Researcher: The target is a ubiquitin related modifier 1 family protein from Ruminiclostridium papyrosolvens: MVNVEVSKAICDIGTRQIENSNITISEMLNLLSQESEVFRRNVFTEENEISSHILIFVNSSDYRAKGGADYVLNDNDDIKILALLGGG

The starting binder is an antibody Fv, numbered sequentially along each chain: VH: EVQLVESGGGLVQPGGSLRLSCAASGFTLSDYFIHWVRQAPGKGLEWVASIRPKYGIKSYADSVKGRFTISADTSKNTAYLQMNSLRAEDTAVYYCARSDPKIIESELVAIPGAYDYWGQGTLVTVSS VL: DIQMTQSPSSLSASVGDRVTITCRASQSISSYLAWYQQKPGKAPKLLIYSASSLQSGVPSRFSGSRSGTDFTLTISSLQPEDFATYYCQQTYIISATFGQGTKVEIK

Predicted starting complex, target first:
């Protein structure tokens, strides 16, 4: 079971639990995007890349230090998806 | 000792280009935001652009979008500002500065933070 | 964009005076405001961050406070080295905005 917390600045979906811990960060983001179009628009660019205004932490570490979007989720992982305020 | 040193300023004609460098020492560049702030003669401070190299974050003031490009080379611990299509109103001292981002856990957001260290500045003069 | 309105534009004061400079944000920025000191020909120097926190190495005569979107820098007893220009800056969003500055001059 993986807990995913999403900033209200991105989308008001709160915390989600994901039963399948064998998926990647990229696959997790796609699942959340299927649930919410607002999430999709705020997290991904038009080129389907993760927006530079989005920070993703895996157990308090930035996901890029863990191999980036290809990181495979483990049971009891705690994922936090944050927004950098402002910008454009 | 934390230091930022700008270089690359000079005299250039309107429409010309310059590349400014911001060499960092005493800290790892990719752990911070790096900002460019300019100050026209006798005027106040104006934010120009920011980069967070670790995340590839770049942001620009409207007055420079499409003309200026911020970048970083983490192997050289240096940020750059490529300035193209320069105009007279771009004449200023250009400072680079860093900030340590803050995460507001209760809101799951990040903010840029205060600019705790600044370089000495480099003068850019755009004149016929 | 978040506008920062700083007042006064200039003031004259004597050594030993209490000096107060104000800055108003056009919208809520929580406490994420910084104050800088700048002397002629020099880069700005951070004095106060997060509205009221004193930067390391800054004398305790400098203090900051917040009431809603109104922010205040106070110098409790002005010293000769404090004659400078002061700027506020919102540090809340990446597109930073500065107040227009307050020049503190010798009376």
């Amino acid at each position: 079971m993986v807990n995913v917390e999403v900033s209200k600045a991105i989308c008001d979906i709160g915390t989600r639990q994901i039963e399948n811990s064998n998926i990647t960060i990229s696959e997790m983001l796609n699942l959340l995007s299927q649930e919410s179009e607002v999430f999709r628009r705020n997290v991904f660019t038009e080129e389907n890349e993760i927006s530079s205004h989005i920070l993703i932490f895996v157990n308090s570490s930035d996901y890029r230090a863990k191999g980036g979007a290809d990181y495979v989720l483990n049971d009891n992982d705690d994922i936090k998806i944050l927004a950098l305020l402002g910008g454009g | 000792e934390v230091q930022l040193v700008e270089s690359g300023g000079g005299l250039v004609q309107p429409g010309g280009s310059l590349r400014l460098s911001c060499a960092a020492s005493g800290f790892t560049l990719s752990d911070y935001f790096i900002h460019w702030v300019r100050q026209a003669p006798g005027k106040g401070l104006e934010w120009v652009a920011s980069i967070r190299p670790k995340y590839g974050i770049k942001s620009y003031a409207d007055s420079v979008k499409g003309r200026f490009t911020i970048s970083a080379d983490t192997s050289k611990n240096t940020a750059y500002l490529q300035m193209n299509s320069l105009r007279a109103e771009d004449t200023a001292v250009y400072y680079c500065a860093r900030s340590d981002p803050k995460i507001i856990e209760s809101e799951l957001v990040a903010i840029p933070g205060a600019y705790d260290y600044w370089g000495q500045g480099t003068l850019v003069t755009v004149s016929s | 964009d978040i506008q920062m309105t700083q007042s006064p534009s200039s003031l004259s004061a004597s050594v030993g005076d209490r000096v107060t400079i104000t800055c108003r944000a056009s919208q809520s920025i929580s406490s994420y405001l910084a104050w800088y000191q700048q002397k002629p020909g020099k880069a700005p120097k951070l004095l106060i961050y997060s509205a009221s926190s004193l930067q390391s190495g800054v004398p305790s005569r400098f203090s900051g406070s917040r009431s809603g979107t109104d922010f205040t820098l106070t110098i409790s007893s002005l010293q000769p080295e404090d004659f400078a220009t002061y700027y506020c800056q919102q540090t809340y969003i990446i597109s930073a905005t500065f107040g227009q500055g307050t020049k503190v001059e010798i009376k």

Where do they meet?

Modeller: Heavy-chain CDR-H3 runs along the target's Leu82 to Leu85 and reaches its Glu5 to Ser7. CDR-H2 lies against the target's Ser52, Leu55, Asp62 and Arg64, while light-chain CDR-L3 meets its Leu85 and Gly86. All structures and binding effects here are computed predictions, not laboratory measurements.

Researcher: Does light-chain p.Ile94Leu bind more tightly than the starting design?

Modeller: No, it is predicted to bind about as tightly. Either residue hydrogen-bonds to the target's Leu85, backbone to backbone, which probably explains why the two isomers are interchangeable. The starting design remains the parent sequence.

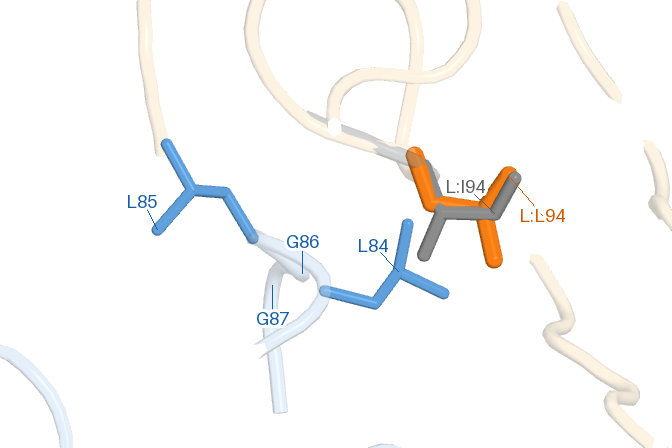
Light-chain p.Ile94Leu beside the target's Leu84 to Gly87, with the old side chain gray, the new one orange and target residues blue. Dashes in these pictures mark polar contacts in a single prediction; the text goes by what most predictions agree on, which may be fewer bonds.

Researcher: Does heavy-chain p.Val109Leu show enhanced affinity over the parent sequence?

Modeller: No, predicted affinity is greatly diminished. Val109 rests against the target's Leu85, but the leucine variant cannot be placed reliably. Valine's short, branched side chain favors an extended backbone and may suit this stretch better, so it stays.

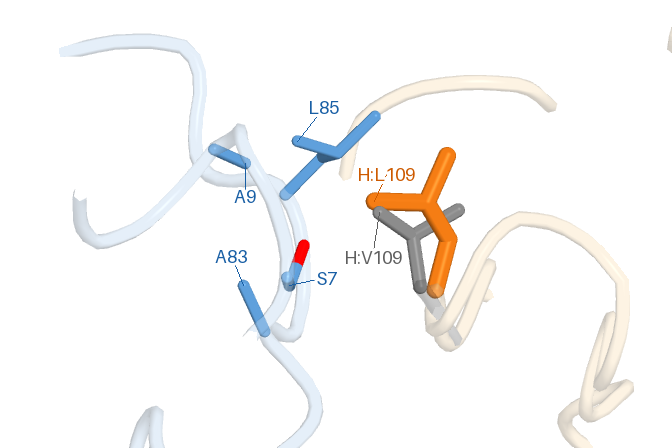
Heavy-chain p.Val109Leu with the target's Ser7, Ala9, Ala83 and Leu85.

Researcher: Could heavy-chain p.Ala110Gly weaken the interaction?

Modeller: Yes, it is predicted to weaken it. Ala110 touches the target's Leu84 and pairs with the backbone of its Ala83 and Leu85. With glycine, the binding arrangement is uncertain. Removing the methyl group plausibly costs nonpolar contact and loosens the loop. The swap is dropped.

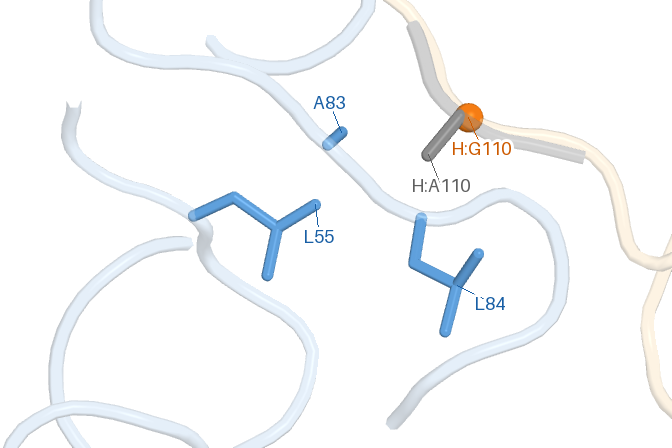
Heavy-chain p.Ala110Gly with the target's Leu55, Ala83 and Leu84.

Researcher: Does heavy-chain p.Arg52Leu improve or worsen binding?

Modeller: It improves predicted binding greatly and becomes the parent sequence. Neither residue touches the target consistently, but the surrounding loop shifts. Heavy-chain Tyr55 gains packing on the target's Phe57 and loses it on Arg64. Heavy-chain Ile57 moves from the target's Ser52 to Leu55. Backbone hydrogen bonding appears between heavy-chain Lys58 and the target's Ser52, and disappears between heavy-chain Lys54 and the target's Arg64. Removing a long, charged side chain may let CDR-H2 settle onto the hydrophobic surface.

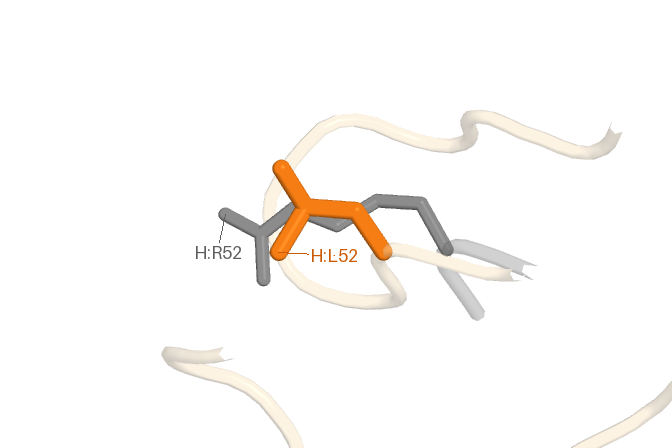
Heavy-chain p.Arg52Leu, with no target residue near enough to draw.

Researcher: Would heavy-chain p.Gly56Pro compromise the hold on the target?

Modeller: Yes, the modelled hold weakens, so glycine stays. Gly56 grazes the target's Ser52 and Arg64, and proline only Ser52. Heavy-chain Tyr55 gains a hydrogen bond to the target's Asp62, but the contacts that heavy-chain Tyr55, Ile57 and Lys58 picked up in the previous step vanish. Proline's ring probably forbids a turn that glycine allows.

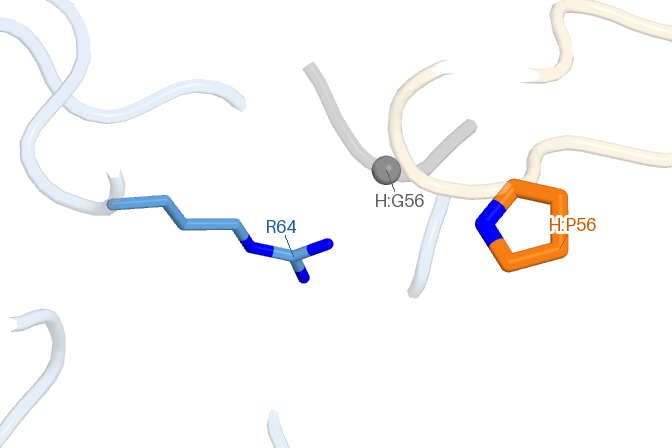
Heavy-chain p.Gly56Pro with the target's Arg64.

Researcher: Is light-chain p.Ile93Val worth synthesizing if I want tighter binding?

Modeller: No, it is predicted to bind worse and is set aside. Both residues sit against the target's Leu85 and Gly86, so the contacts don't explain the loss. Valine, a carbon shorter, may simply cover them less well.

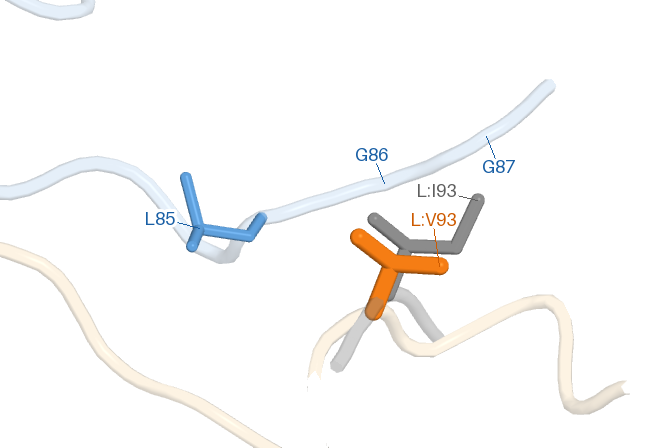
Light-chain p.Ile93Val with the target's Leu85, Gly86 and Gly87.

Researcher: Does heavy-chain p.Lys58Ile bind more tightly than the parent sequence?

Modeller: No, about as tightly in the prediction. Isoleucine keeps lysine's backbone hydrogen bonds to the target's Ser52 and His53, although heavy-chain Ser59 stops resting on that histidine. The position seems to act through its main chain, with little need for the charge. Lysine is retained.

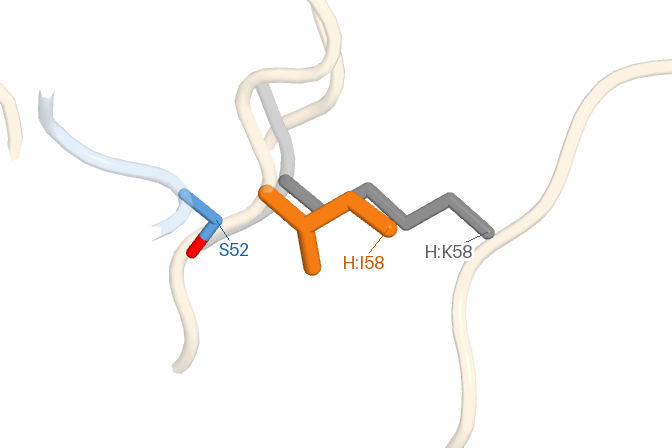
Heavy-chain p.Lys58Ile with the target's Ser52.

Researcher: Does light-chain p.Ser95Pro show enhanced affinity?

Modeller: No, computed affinity falls sharply. Ser95 has no lasting target contact, and proline just brushes the target's Gly87. Elsewhere, heavy-chain Lys58 and Ser59 lose contacts with the target's His53, and heavy-chain Ile111 comes off its Leu85. A stiffened CDR-L3 may disturb the neighboring heavy-chain loops. Serine stays.

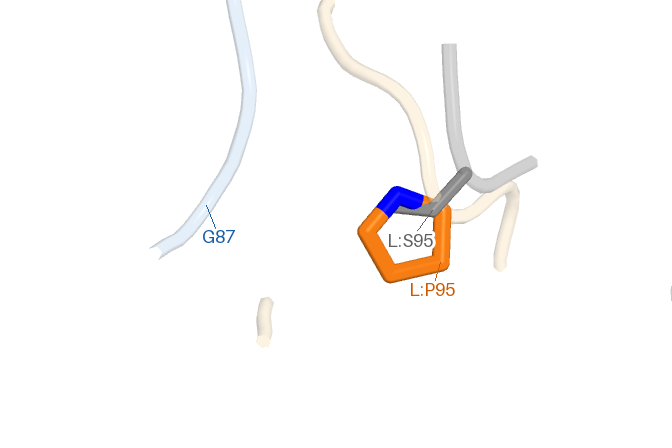
Light-chain p.Ser95Pro with the target's Gly87.

Researcher: Could heavy-chain p.Ala110Lys weaken the interaction?

Modeller: Yes, it is expected to weaken it severely and is not kept. Alanine touches the target's Leu84 and pairs with the nearby backbone, whereas the lysine variant finds no dependable placement. Its charge would face hydrophobic residues, where shedding water is probably costly.

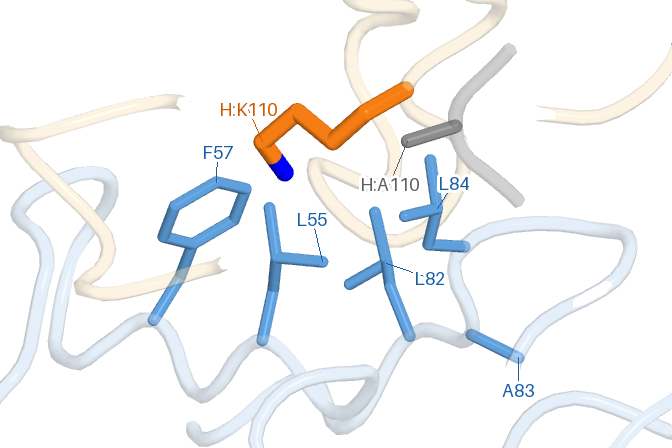
Heavy-chain p.Ala110Lys laid onto the earlier design's pose, with the target's Leu55, Phe57, Leu82, Ala83 and Leu84.

Researcher: Does heavy-chain p.Ile111Gly improve or worsen binding?

Modeller: It worsens predicted binding substantially. Ile111 helps enclose the target's Leu85, and with glycine the complex has no clear arrangement. The swap likely removes hydrophobic cover and makes the loop floppier, so isoleucine remains.

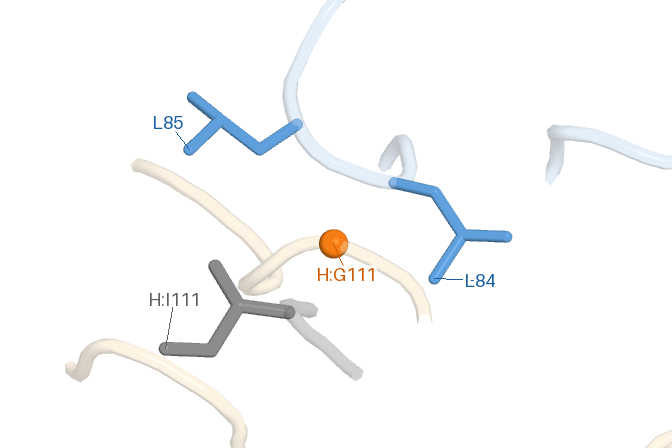
Heavy-chain p.Ile111Gly with the target's Leu84 and Leu85.

Researcher: Would heavy-chain p.Tyr55Thr compromise the hold?

Modeller: Yes, a looser hold is predicted. Tyrosine spans the target's Leu55, Phe57 and Asp62. Threonine reaches only Leu55, though the backbone bond to the target's Arg64 survives. Heavy-chain Ile57 regains the target's Ser52, while heavy-chain Lys58 and Ser59 lose hydrogen bonds around its Ser52 and His53. Threonine seems too small to bridge this patch, and the parent sequence stands.

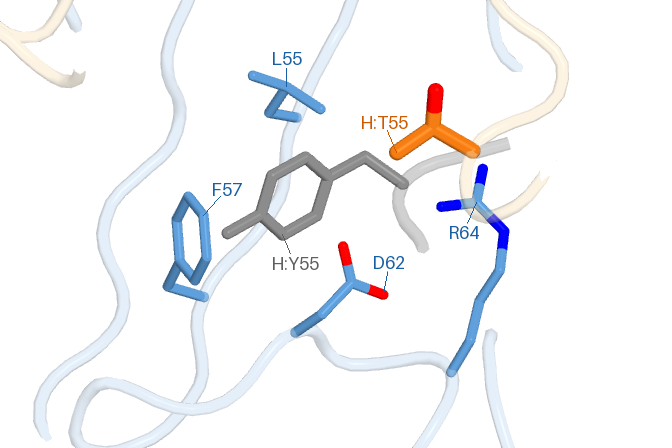
Heavy-chain p.Tyr55Thr with the target's Leu55, Phe57, Asp62 and Arg64.

Researcher: Is heavy-chain p.Ala114Glu worth synthesizing for tighter binding?

Modeller: Likely yes: predicted binding improves, and it becomes the parent sequence. The contacts don't show why. Neither residue engages the target steadily, and heavy-chain Ser59 even loses its hydrogen bond and packing with the target's His53. An effect on CDR-H3 shape or overall charge is possible.

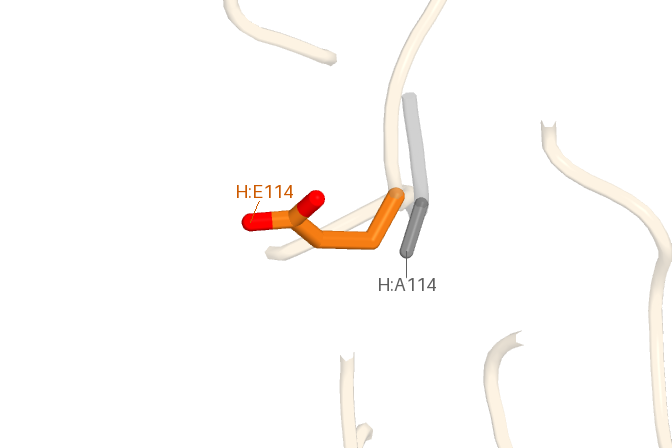
Heavy-chain p.Ala114Glu, with no target residue near enough to draw.

Researcher: Does heavy-chain p.Ala110Leu bind more tightly than the parent sequence?

Modeller: Yes, it is modelled to bind more tightly and is carried forward. Like alanine in this parent, leucine touches the target's Leu55 and Leu84 and pairs with the backbone of its Ala83 and Leu85. Heavy-chain Ile103 gains contact with the target's Phe57, while heavy-chain Phe33, Ile57 and Lys58 give up the target's Leu84, Leu55 and Ser52, respectively. Leucine probably fills the hydrophobic space more fully, supplying bulk that glycine lacks without lysine's charge.

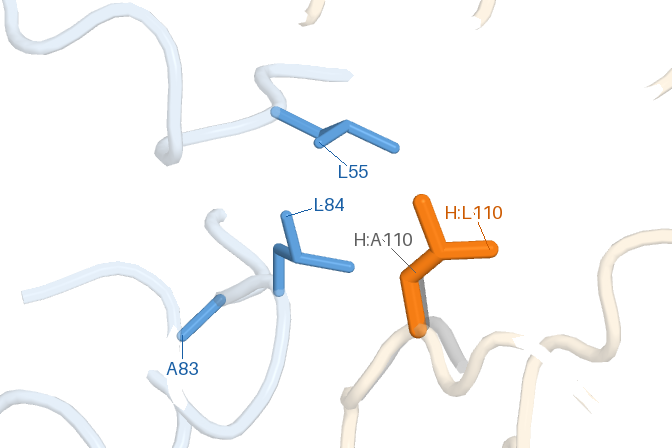
Heavy-chain p.Ala110Leu with the target's Leu55, Ala83 and Leu84.

Researcher: Does heavy-chain p.Leu110Phe show enhanced affinity?

Modeller: No, predicted affinity is diminished, so leucine stays. Phenylalanine keeps leucine's contacts and also presses on the target's Ala83, but heavy-chain Tyr55 loses the target's Phe57. The rigid ring may overfill the space and displace a neighbor.

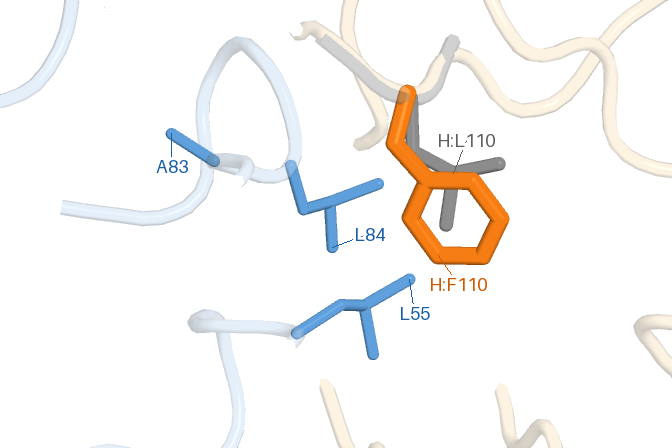
Heavy-chain p.Leu110Phe with the target's Leu55, Ala83 and Leu84.

Researcher: Could heavy-chain p.Tyr55Phe weaken the interaction?

Modeller: Unlikely; predicted binding stays similar. Phenylalanine covers the target's Leu55, Phe57 and Asp62 as tyrosine does, and keeps the backbone bond to its Arg64. Taken with threonine, this suggests the ring matters and the hydroxyl adds little. The parent sequence keeps tyrosine.

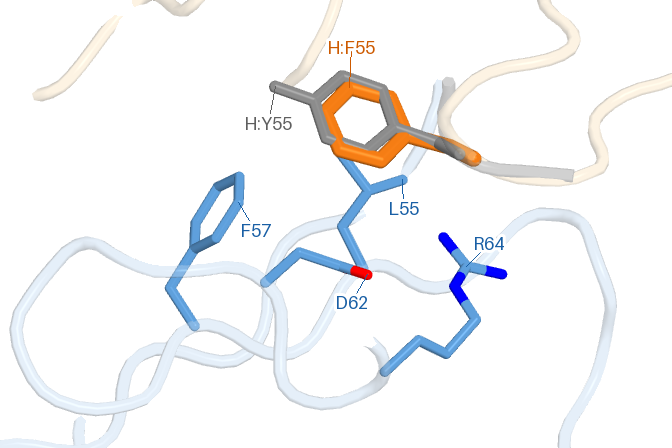
Heavy-chain p.Tyr55Phe with the target's Leu55, Phe57, Asp62 and Arg64.

Researcher: Does heavy-chain p.Leu108Tyr improve or worsen binding?

Modeller: It worsens computed binding and is not adopted. Leucine nestles among the target's Glu5, Val6, Ser7, Lys80 and Leu82. Tyrosine keeps the backbone bonds to the target's Ser7 and Ala83 and adds a hydrogen bond to its Glu5, but loses its Val6. Heavy-chain Glu105 also loses its salt bridge to the target's Lys80. The new bond apparently cannot repay a poorer fit.

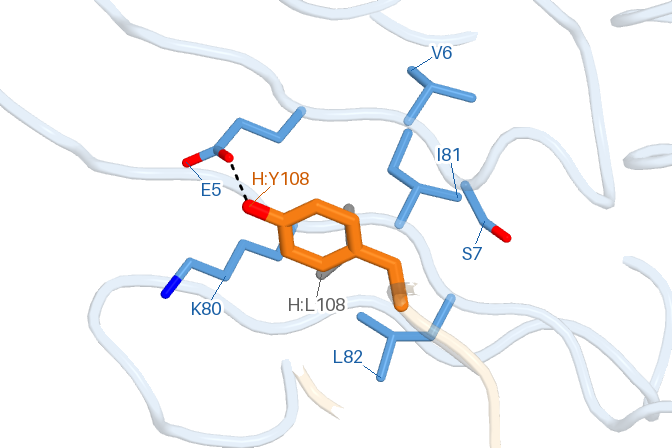
Heavy-chain p.Leu108Tyr with the target's Glu5 to Ser7 and Lys80 to Leu82.

Researcher: Which design is best overall?

Modeller: Heavy-chain p.Arg52Leu + p.Ala110Leu + p.Ala114Glu, with the light chain unchanged. Its interface is confidently modelled, and it is predicted to bind far better than the start.

Its sequence is: VH: EVQLVESGGGLVQPGGSLRLSCAASGFTLSDYFIHWVRQAPGKGLEWVASILPKYGIKSYADSVKGRFTISADTSKNTAYLQMNSLRAEDTAVYYCARSDPKIIESELVLIPGEYDYWGQGTLVTVSS VL: DIQMTQSPSSLSASVGDRVTITCRASQSISSYLAWYQQKPGKAPKLLIYSASSLQSGVPSRFSGSRSGTDFTLTISSLQPEDFATYYCQQTYIISATFGQGTKVEIK

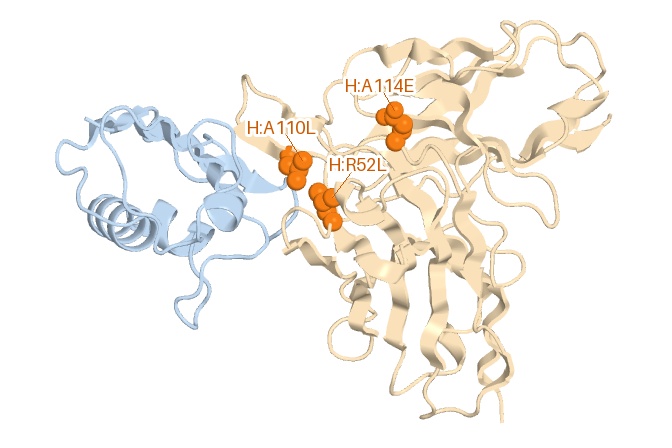
The final complex, target pale blue and binder pale orange, with side chains that differ from the start as orange spheres.

Researcher: What does this target want from a binder?

Modeller: The predictions favor backbone pairing with the target's Ala83 and Leu85, surrounded by closely fitted hydrophobic side chains. That means heavy-chain leucines at 108 and 110, with heavy-chain Val109 and Ile111 and light-chain Tyr92 and Ile93 around the target's Leu85. Light-chain 94 bonds through its backbone and accepts isoleucine or leucine.

They also favor an aromatic ring at heavy-chain 55, over the target's Leu55 and Phe57, and preserving the salt bridge from heavy-chain Glu105 to the target's Lys80. Away from direct contact, heavy-chain Leu52 and Glu114 help.

They disfavor glycine at heavy-chain 110 or 111, lysine at 110, aromatic rings at 108 or 110, and leucine at 109. Trimming heavy-chain Tyr55 to threonine or light-chain Ile93 to valine also fares poorly, as does proline at heavy-chain 56 or light-chain 95.